Substitutions in an antibody Fv against a Thermotogaceae JmjC domain-containing protein

The target, a JmjC domain-containing protein from Thermotogaceae (possibly a single domain of it): MDEPIKMSSAEKLTPLIEGLQARKIKFESPSVGKAEIHRDWHDLYVVLEGRAKVQLGELSGQIDEVSVGELRSNEMKVEQEIELTEGDILLIPAGVAHRTIVDSFYLQWVFKIPRVRG

The starting antibody Fv, with heavy (HC) and light (LC) variable domains: VH: QVQLQQSGPRLVRPSQTLSLTCAISGDSINFPEDGWSWIRQSPSRGLEWLGRTYFDDKWHDDYAVSVKSRITVNPDTSRNQFTLQLNSVTPEDTALYYCAREYIDFFRGPVNTLYWGQGTLVTVSS VL: QSALTQPASVSGSPGQSITISCTGTSSDGGNLKYVSWYQQHPDKAPKVLLYEDSHRASGVSSRFSGSKSGNTASLTISGLQAEDQADYHCSSVASGLTVVFGGGTKLTVL

The two are predicted to dock like this:
Amino acid sequence: MDEPIKMSSAEKLTPLIEGLQARKIKFESPSVGKAEIHRDWHDLYVVLEGRAKVQLGELSGQIDEVSVGELRSNEMKVEQEIELTEGDILLIPAGVAHRTIVDSFYLQWVFKIPRVRG
Amino acid sequence: QVQLQQSGPRLVRPSQTLSLTCAISGDSINFPEDGWSWIRQSPSRGLEWLGRTYFDDKWHDDYAVSVKSRITVNPDTSRNQFTLQLNSVTPEDTALYYCAREYIDFFRGPVNTLYWGQGTLVTVSS
Amino acid sequence: QSALTQPASVSGSPGQSITISCTGTSSDGGNLKYVSWYQQHPDKAPKVLLYEDSHRASGVSSRFSGSKSGNTASLTISGLQAEDQADYHCSSVASGLTVVFGGGTKLTVL
Repeated sequence: MDEPIKMSSAEKLTPLIEGLQARKIKFESPSVGKAEIHRDWHDLYVVLEGRAKVQLGELSGQIDEVSVGELRSNEMKVEQEIELTEGDILLIPAGVAHRTIVDSFYLQWVFKIPRVRG
Repeated sequence: QVQLQQSGPRLVRPSQTLSLTCAISGDSINFPEDGWSWIRQSPSRGLEWLGRTYFDDKWHDDYAVSVKSRITVNPDTSRNQFTLQLNSVTPEDTALYYCAREYIDFFRGPVNTLYWGQGTLVTVSS
Repeated sequence: QSALTQPASVSGSPGQSITISCTGTSSDGGNLKYVSWYQQHPDKAPKVLLYEDSHRASGVSSRFSGSKSGNTASLTISGLQAEDQADYHCSSVASGLTVVFGGGTKLTVL
């Protein structure tokens, strides 16, 4: 029988239930994240503290497939920018290129939700 | 563009410590899911994975059993580089040494090694 | 010696297909895990061809294919070309997230 799962911290991606994973991520200094595409996962951000910007668009430059379905680049063509603050959530669908820019302190949950294929 | 540039002495005497440095450009060393490893190659042993360091909330390391008692892989975030230290070397440690960047999947481990340094031939001899 | 066994050499003529095997030697009966294949030309670093058993790295020709069954993985090169002459290495993830390599296979294109 399945039991309730409570998580106060998850320093690594941690499975919750079949397919669903979660990680709590803290940024303590300015950073520009890598531009990424997750072909098989939706990302759900839940902002706990601080501010961030999420840039969305298309990968550009040297694109590496670092594992099956996982693409990365240091460059992207930015088509949209969304500001996140405490209490916001953002769902980034599978296949959408994105990166996170943090100017100072920022704390979030990331839930990875499996893409359901028909 | 990501590059791994190696440096260090090419001749080391037996019983001394072999030290090599791998400088990273175009990327940051402390990005989660990147592993920073050393691999060596010799005619008698082929490719031999030695160990890695990687950052996931803190620094972690994994080392091959064959060298675990003698090896340290150290990150240096301020210089964006990592080093190999191999103690008490013998002529059997003569090899071409590569640094590399691994992608480490959270559940499956190191599933891809896409970027390699240029290689440094180290001779252990009197 | 090497934790993974590969033939020391293989040869083929242009246009032919060849297969290089990679067999685990673990006494615990464990299977190979997340096999990668690397091509290495003289005086160059290895270049990944396949990873996660059968997935081709970006830019790698579909002439290269991989398979795994039990404790044996195979790299197949179809339509052999002169530039395929190189050393080929397999690797597997091992205990404690360590990595082990095969002894390498020299491919000669005649």

The site consists mostly of strands, with some loops. At the start, HC aspartates form salt bridges with target Arg23, Lys34 and Arg72, while CDR-H3 and the LC meet the target stretch from Asp64 to Val68. Numbering is sequential along each chain, and the starting Fv serves as the first lead. All structures and outcomes here are computed predictions, which real binding may not follow.

Design 1. Arginine goes in place of HC Pro32, a CDR-H1 residue that only grazes target Arg23. What does this substitution do to the strength of the complex? Result: It is predicted to strengthen it, and the design becomes the current lead. HC Arg32 rests against target Ile25 and hydrogen-bonds to the backbone of target Lys26. The longer side chain probably helps by reaching a strand that proline cannot.

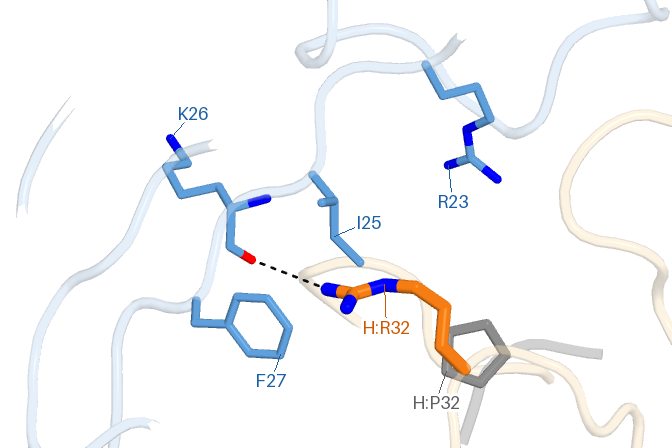
Arginine (orange) in place of HC Pro32 (gray), with target Arg23, Ile25, Lys26 and Phe27 in blue. Throughout, dashed lines are the polar contacts of just the one model drawn; a bond that most other predictions lack is treated as absent in the text.

Design 2. In CDR-H2, lysine goes in place of HC Asp57 and glutamate in place of HC Asp61. The first aspartate lies near the like charge of target Glu28, and the second hydrogen-bonds through its backbone to target Lys12. Does this variant enhance binding? Result: No, it greatly reduces predicted binding, and both substitutions are dropped. The complex cannot be modelled reliably, so contacts offer no explanation and neither change can be blamed alone.

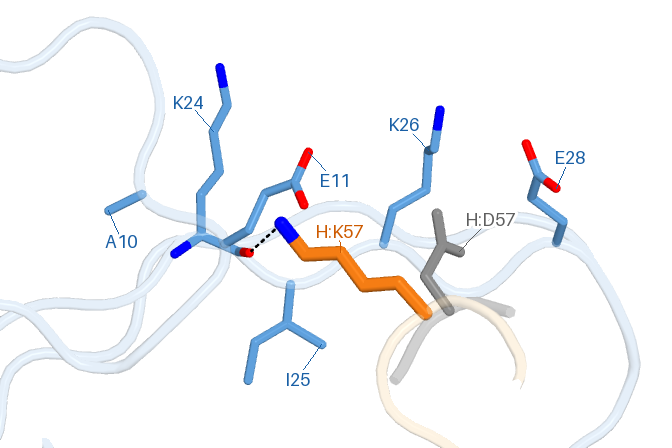
Lysine in place of HC Asp57, with target residues including Glu11, Lys26 and Glu28.

Design 3. Tyrosine goes in place of HC Asp27, which forms salt bridges from CDR-H1 to target Lys34 and Arg72. Does this compromise recognition of the target? Result: No, predicted recognition improves, and this becomes the current lead. HC Tyr27 hydrogen-bonds to target Lys34 and lies against both it and Asn74. Target Arg72 trades its salt bridge with HC Asp34 for one with HC Glu33 and gains a hydrogen bond to HC Tyr103. The added packing and this rearrangement may together outweigh the lost charge pairs.

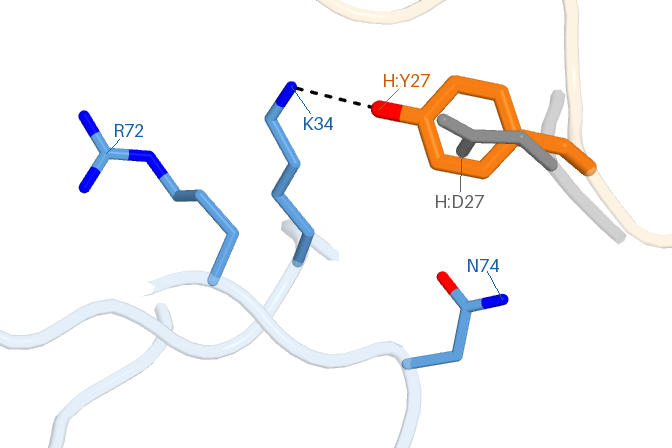
Tyrosine in place of HC Asp27, with target Lys34, Arg72 and Asn74.

Design 4. Leucine goes in place of HC Asp34, a CDR-H1 residue that now forms a salt bridge with target Lys34. Does this render the binder less effective? Result: Yes, it is predicted to be far less effective, and the current lead stands. Leucine finds no lasting partner and the binder shifts, with HC Tyr27 losing its hydrogen bond to target Lys34. Leucine is close to aspartate in shape but nonpolar, which suggests that the carboxylate helps hold the loop on this basic patch.

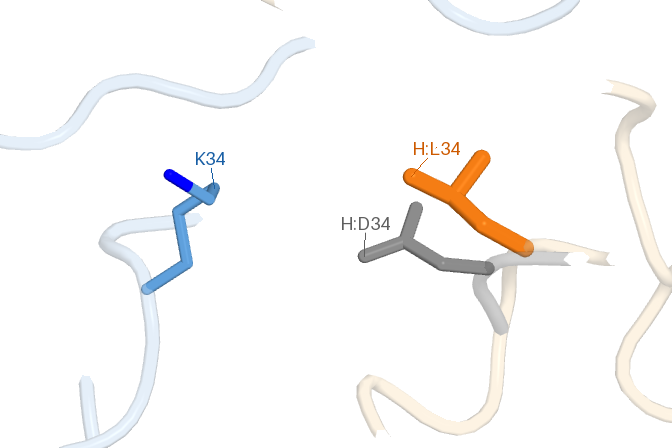
Leucine in place of HC Asp34, with target Lys34.

Design 5. Asparagine goes in place of HC Tyr103 in CDR-H3, which lies across target Val66 and Ser67 and hydrogen-bonds to target Arg72. Is this variant a poorer binder than the current lead? Result: Yes, a far poorer one in the prediction, so it is set aside. HC Asn103 touches target Val66 and hydrogen-bonds to its backbone, but misses target Ser67 and Arg72. That bond apparently cannot make up for the ring's surface and reach.

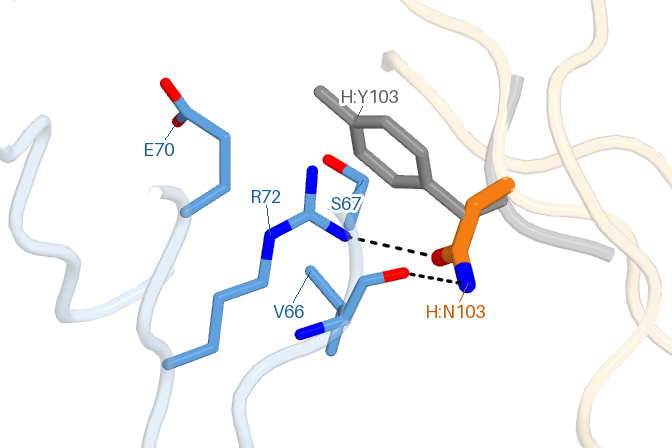
Asparagine in place of HC Tyr103, with target Val66, Ser67, Glu70 and Arg72.

Design 6. Glycine goes in place of HC Asp105, a CDR-H3 residue with no consistent target contact. Is this variant worse at binding than the current lead? Result: No, its computed binding is about equivalent, and the lead is unchanged. Glycine has no regular partner either, which probably explains the tolerance. Elsewhere, HC Phe106 gains contact with target Ile25, while HC Tyr103 loses its hydrogen bond to target Arg72.

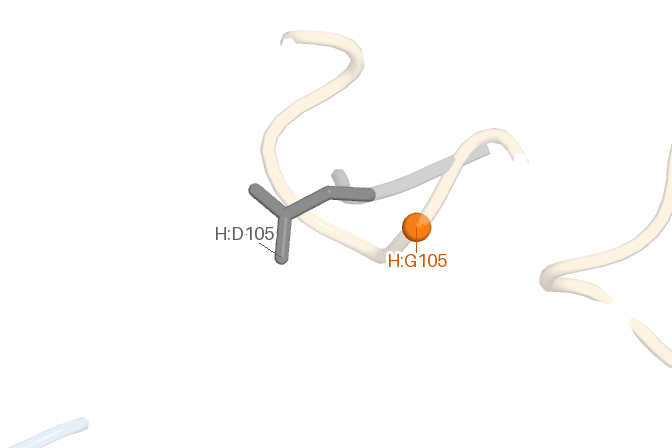
Glycine in place of HC Asp105, with no target residue near enough to be drawn.

Design 7. Glutamine goes in place of HC Asp34, the salt-bridge partner of target Lys34. What does this do to the strength of the complex? Result: It is predicted to weaken it greatly, and aspartate stays. No dependable arrangement of the complex emerges. Glutamine can hydrogen-bond but is longer and neutral, so polarity alone seems insufficient here.

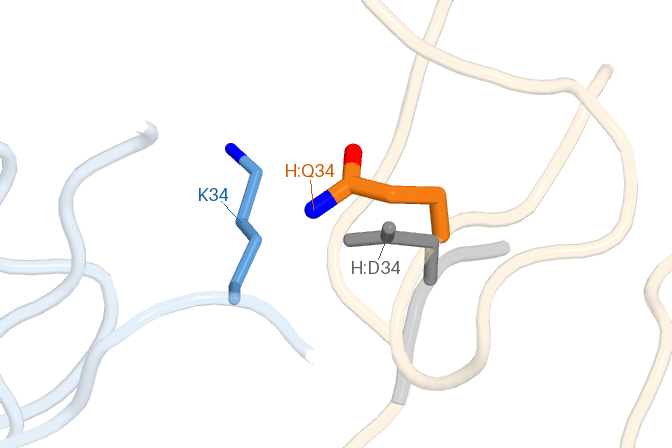
Glutamine in place of HC Asp34, with target Lys34.

Design 8. Threonine goes in place of HC Tyr103, which contacts target Val66, Ser67 and Arg72. Does this variant enhance binding? Result: No, it sharply reduces expected binding and is not kept. Of those target partners, threonine retains only Val66. As with asparagine, a small side chain seems unable to cover what the ring covers.

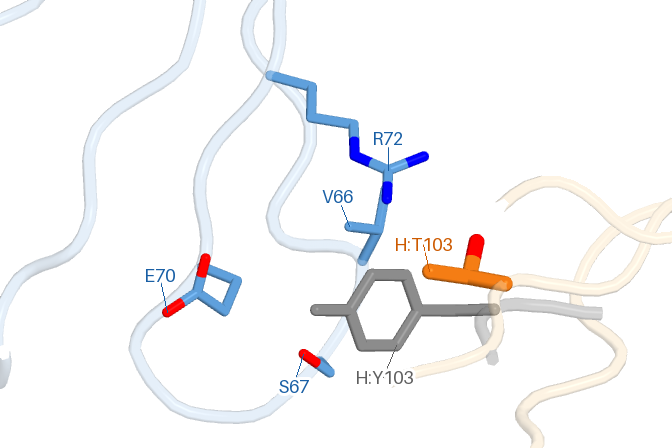
Threonine in place of HC Tyr103, with target Val66, Ser67, Glu70 and Arg72.

Design 9. Proline goes in place of HC Asp34, whose charge pairs with target Lys34. Does this compromise recognition? Result: Yes, predicted recognition is severely compromised, and the current lead remains. The binder's placement is too uncertain for contacts to be read. Proline may strain the loop, but the loss of negative charge, shared with leucine and glutamine, is the simpler inference.

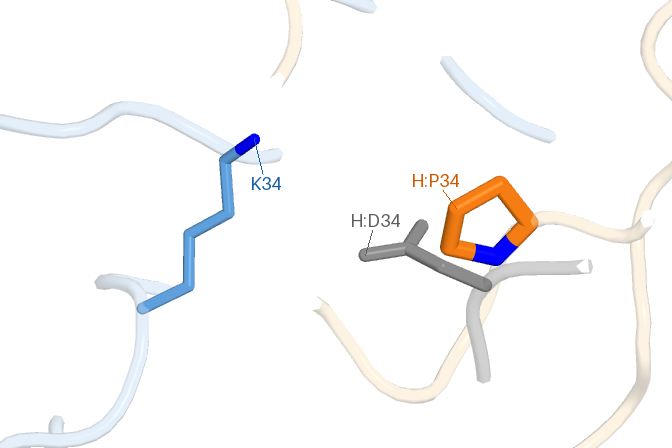
Proline in place of HC Asp34, with target Lys34.

Design 10. Tryptophan goes in place of HC Tyr103, which covers target Val66 and Ser67 and bonds to target Arg72. Does this render the binder less effective? Result: Yes, it is modelled as less effective, and tyrosine stays. Tryptophan preserves the packing but not the hydrogen bond, and costs less than asparagine or threonine, so aromatic surface appears to matter. Design 6 loses the same bond without a clear penalty, so the bulkier ring's fit may also contribute.

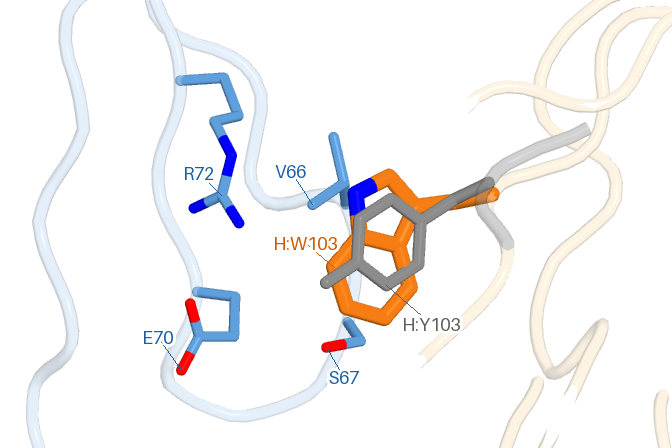
Tryptophan in place of HC Tyr103, with target Val66, Ser67, Glu70 and Arg72.

Design 11. Glutamine goes in place of HC Tyr115 in CDR-H3, which leans on target Asp64 and hydrogen-bonds to both it and target Gln62. Is this variant a poorer binder than the current lead? Result: No, it is predicted to be roughly equivalent, and the lead is retained. HC Gln115 makes no persistent contact, but the backbone of HC Val2 now bonds to target Gln62, and that of HC Arg32 to target Lys34. The tyrosine's contacts seem either minor or readily offset.

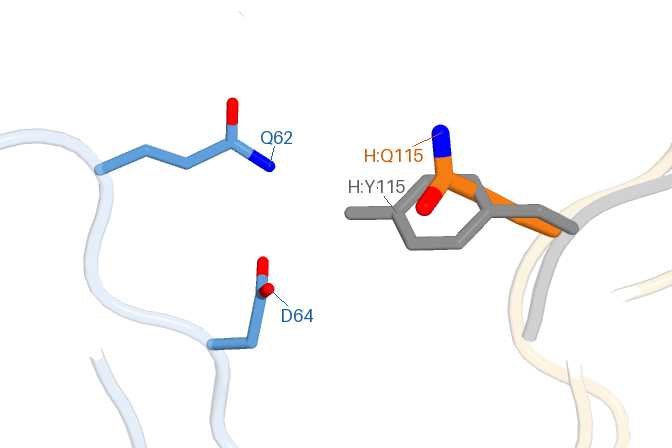
Glutamine in place of HC Tyr115, with target Gln62 and Asp64.

Design 12. Proline goes in place of HC Arg32 and isoleucine in place of HC Phe106. The arginine touches target Ile25 and the Lys26 backbone, close to the like charge of target Arg23, against which the CDR-H3 phenylalanine rests. Is this variant worse at binding than the current lead? Result: Yes, predicted binding is worse, and neither substitution is kept. HC Pro32 merely brushes target Arg23 and Lys34, while HC Ile106 sits against target Leu13 and Arg23. Design 1 makes the loss of arginine a plausible cause, but the isoleucine's share is unknown.

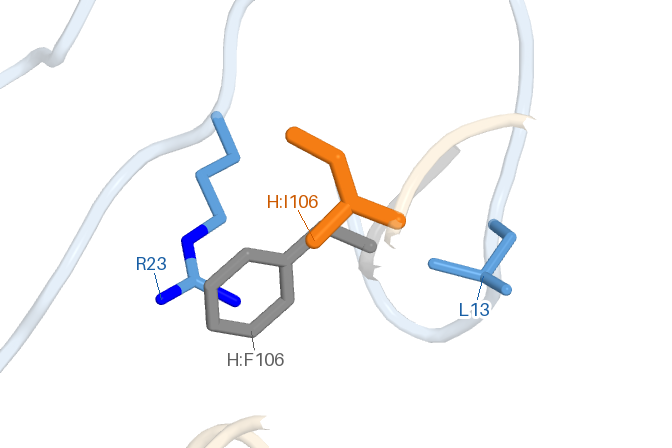
Isoleucine in place of HC Phe106, with target Leu13 and Arg23.

Design 13. Leucine goes in place of HC Pro110, a CDR-H3 residue without a regular target partner. What does this do to the strength of the complex? Result: It strengthens the modelled complex, and the design becomes the current lead. Leucine only skims target Ser67, which gains a hydrogen bond to LC Glu52, and HC Arg32 no longer lies close to target Arg23. Leucine's own contact explains little; removing proline may let the loop settle more favorably.

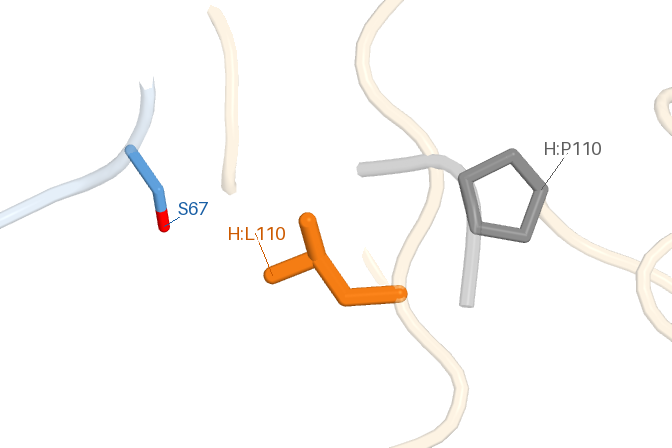
Leucine in place of HC Pro110 beside target Ser67, with the previous binder overlaid on the new pose.

Design 14. Glutamate goes in place of HC Asp57, which now rests against target Lys26. Does this variant enhance binding? Result: No, predicted binding is essentially unaltered, and aspartate stays. The longer acid keeps that contact and forms a salt bridge with target Lys12, but also approaches target Glu28. Attraction and repulsion may roughly cancel.

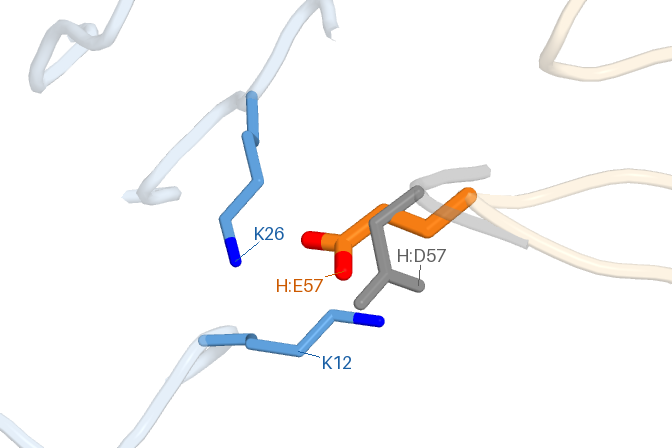
Glutamate in place of HC Asp57, with target Lys12 and Lys26.

Design 15. In CDR-H1, aspartate goes in place of HC Tyr27 and tyrosine in place of HC Phe31. Both outgoing rings lie against target Lys34, and HC Tyr27 also hydrogen-bonds to it. Does this pair compromise recognition? Result: No, predicted recognition improves, and this becomes the current lead. HC Asp27 forms a salt bridge with target Lys34 and a hydrogen bond with target Asn74, while HC Tyr31 keeps a ring against the lysine. Target Arg72 switches from HC Glu33 back to HC Asp34. Design 3 favors tyrosine at HC position 27, but in a different background, so neither substitution can take the credit alone.

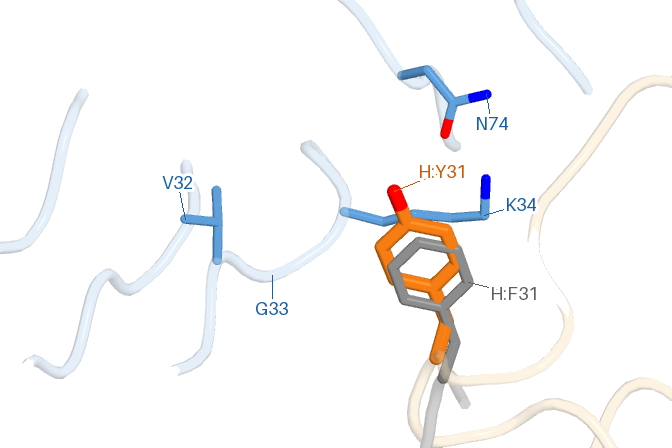
Tyrosine in place of HC Phe31, with target Val32, Gly33, Lys34 and Asn74.

Design 15 is the best overall, with a confidently modelled interface and far better predicted binding than the start. It differs from the start by HC Tyr31, Arg32 and Leu110.

Its sequence: VH: QVQLQQSGPRLVRPSQTLSLTCAISGDSINYREDGWSWIRQSPSRGLEWLGRTYFDDKWHDDYAVSVKSRITVNPDTSRNQFTLQLNSVTPEDTALYYCAREYIDFFRGLVNTLYWGQGTLVTVSS VL: QSALTQPASVSGSPGQSITISCTGTSSDGGNLKYVSWYQQHPDKAPKVLLYEDSHRASGVSSRFSGSKSGNTASLTISGLQAEDQADYHCSSVASGLTVVFGGGTKLTVL

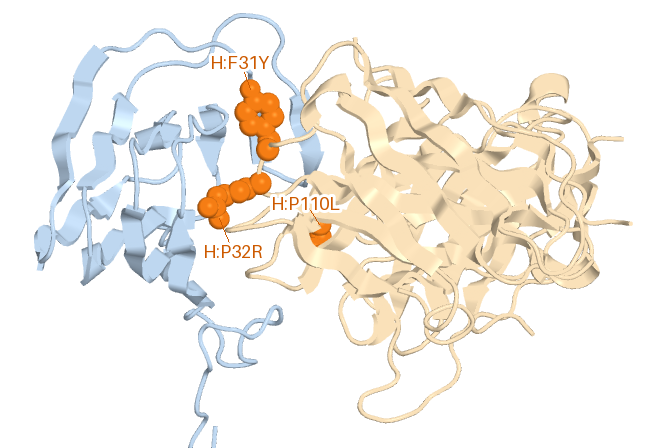
The whole final complex, with the target in pale blue, the binder in pale orange and the side chains that differ from the start as orange spheres.

Against this target, the predictions most clearly favor aspartate at HC position 34, facing the basic patch of target Lys34 and Arg72, and tyrosine at HC position 103, covering target Val66 and Ser67. They also favor arginine at HC position 32, reaching the target Lys26 backbone, leucine at HC position 110, and HC Asp27 together with Tyr31 around target Lys34.

Other contacts appear in the final model but are not tested individually. HC Phe106 and Phe107 supply aromatic surface around target Arg23, HC Asp56 and Asp62 pair with target Arg23 and Lys12 respectively, and LC Tyr51, Glu52 and His55 line the target stretch from Glu65 to Val68.

HC Glu57, Gly105 and Gln115 are each tolerated without predicted gain. The predictions argue against removing the charge at HC position 34, against small side chains or, less strongly, tryptophan at HC position 103, and against proline at HC positions 32 and 110.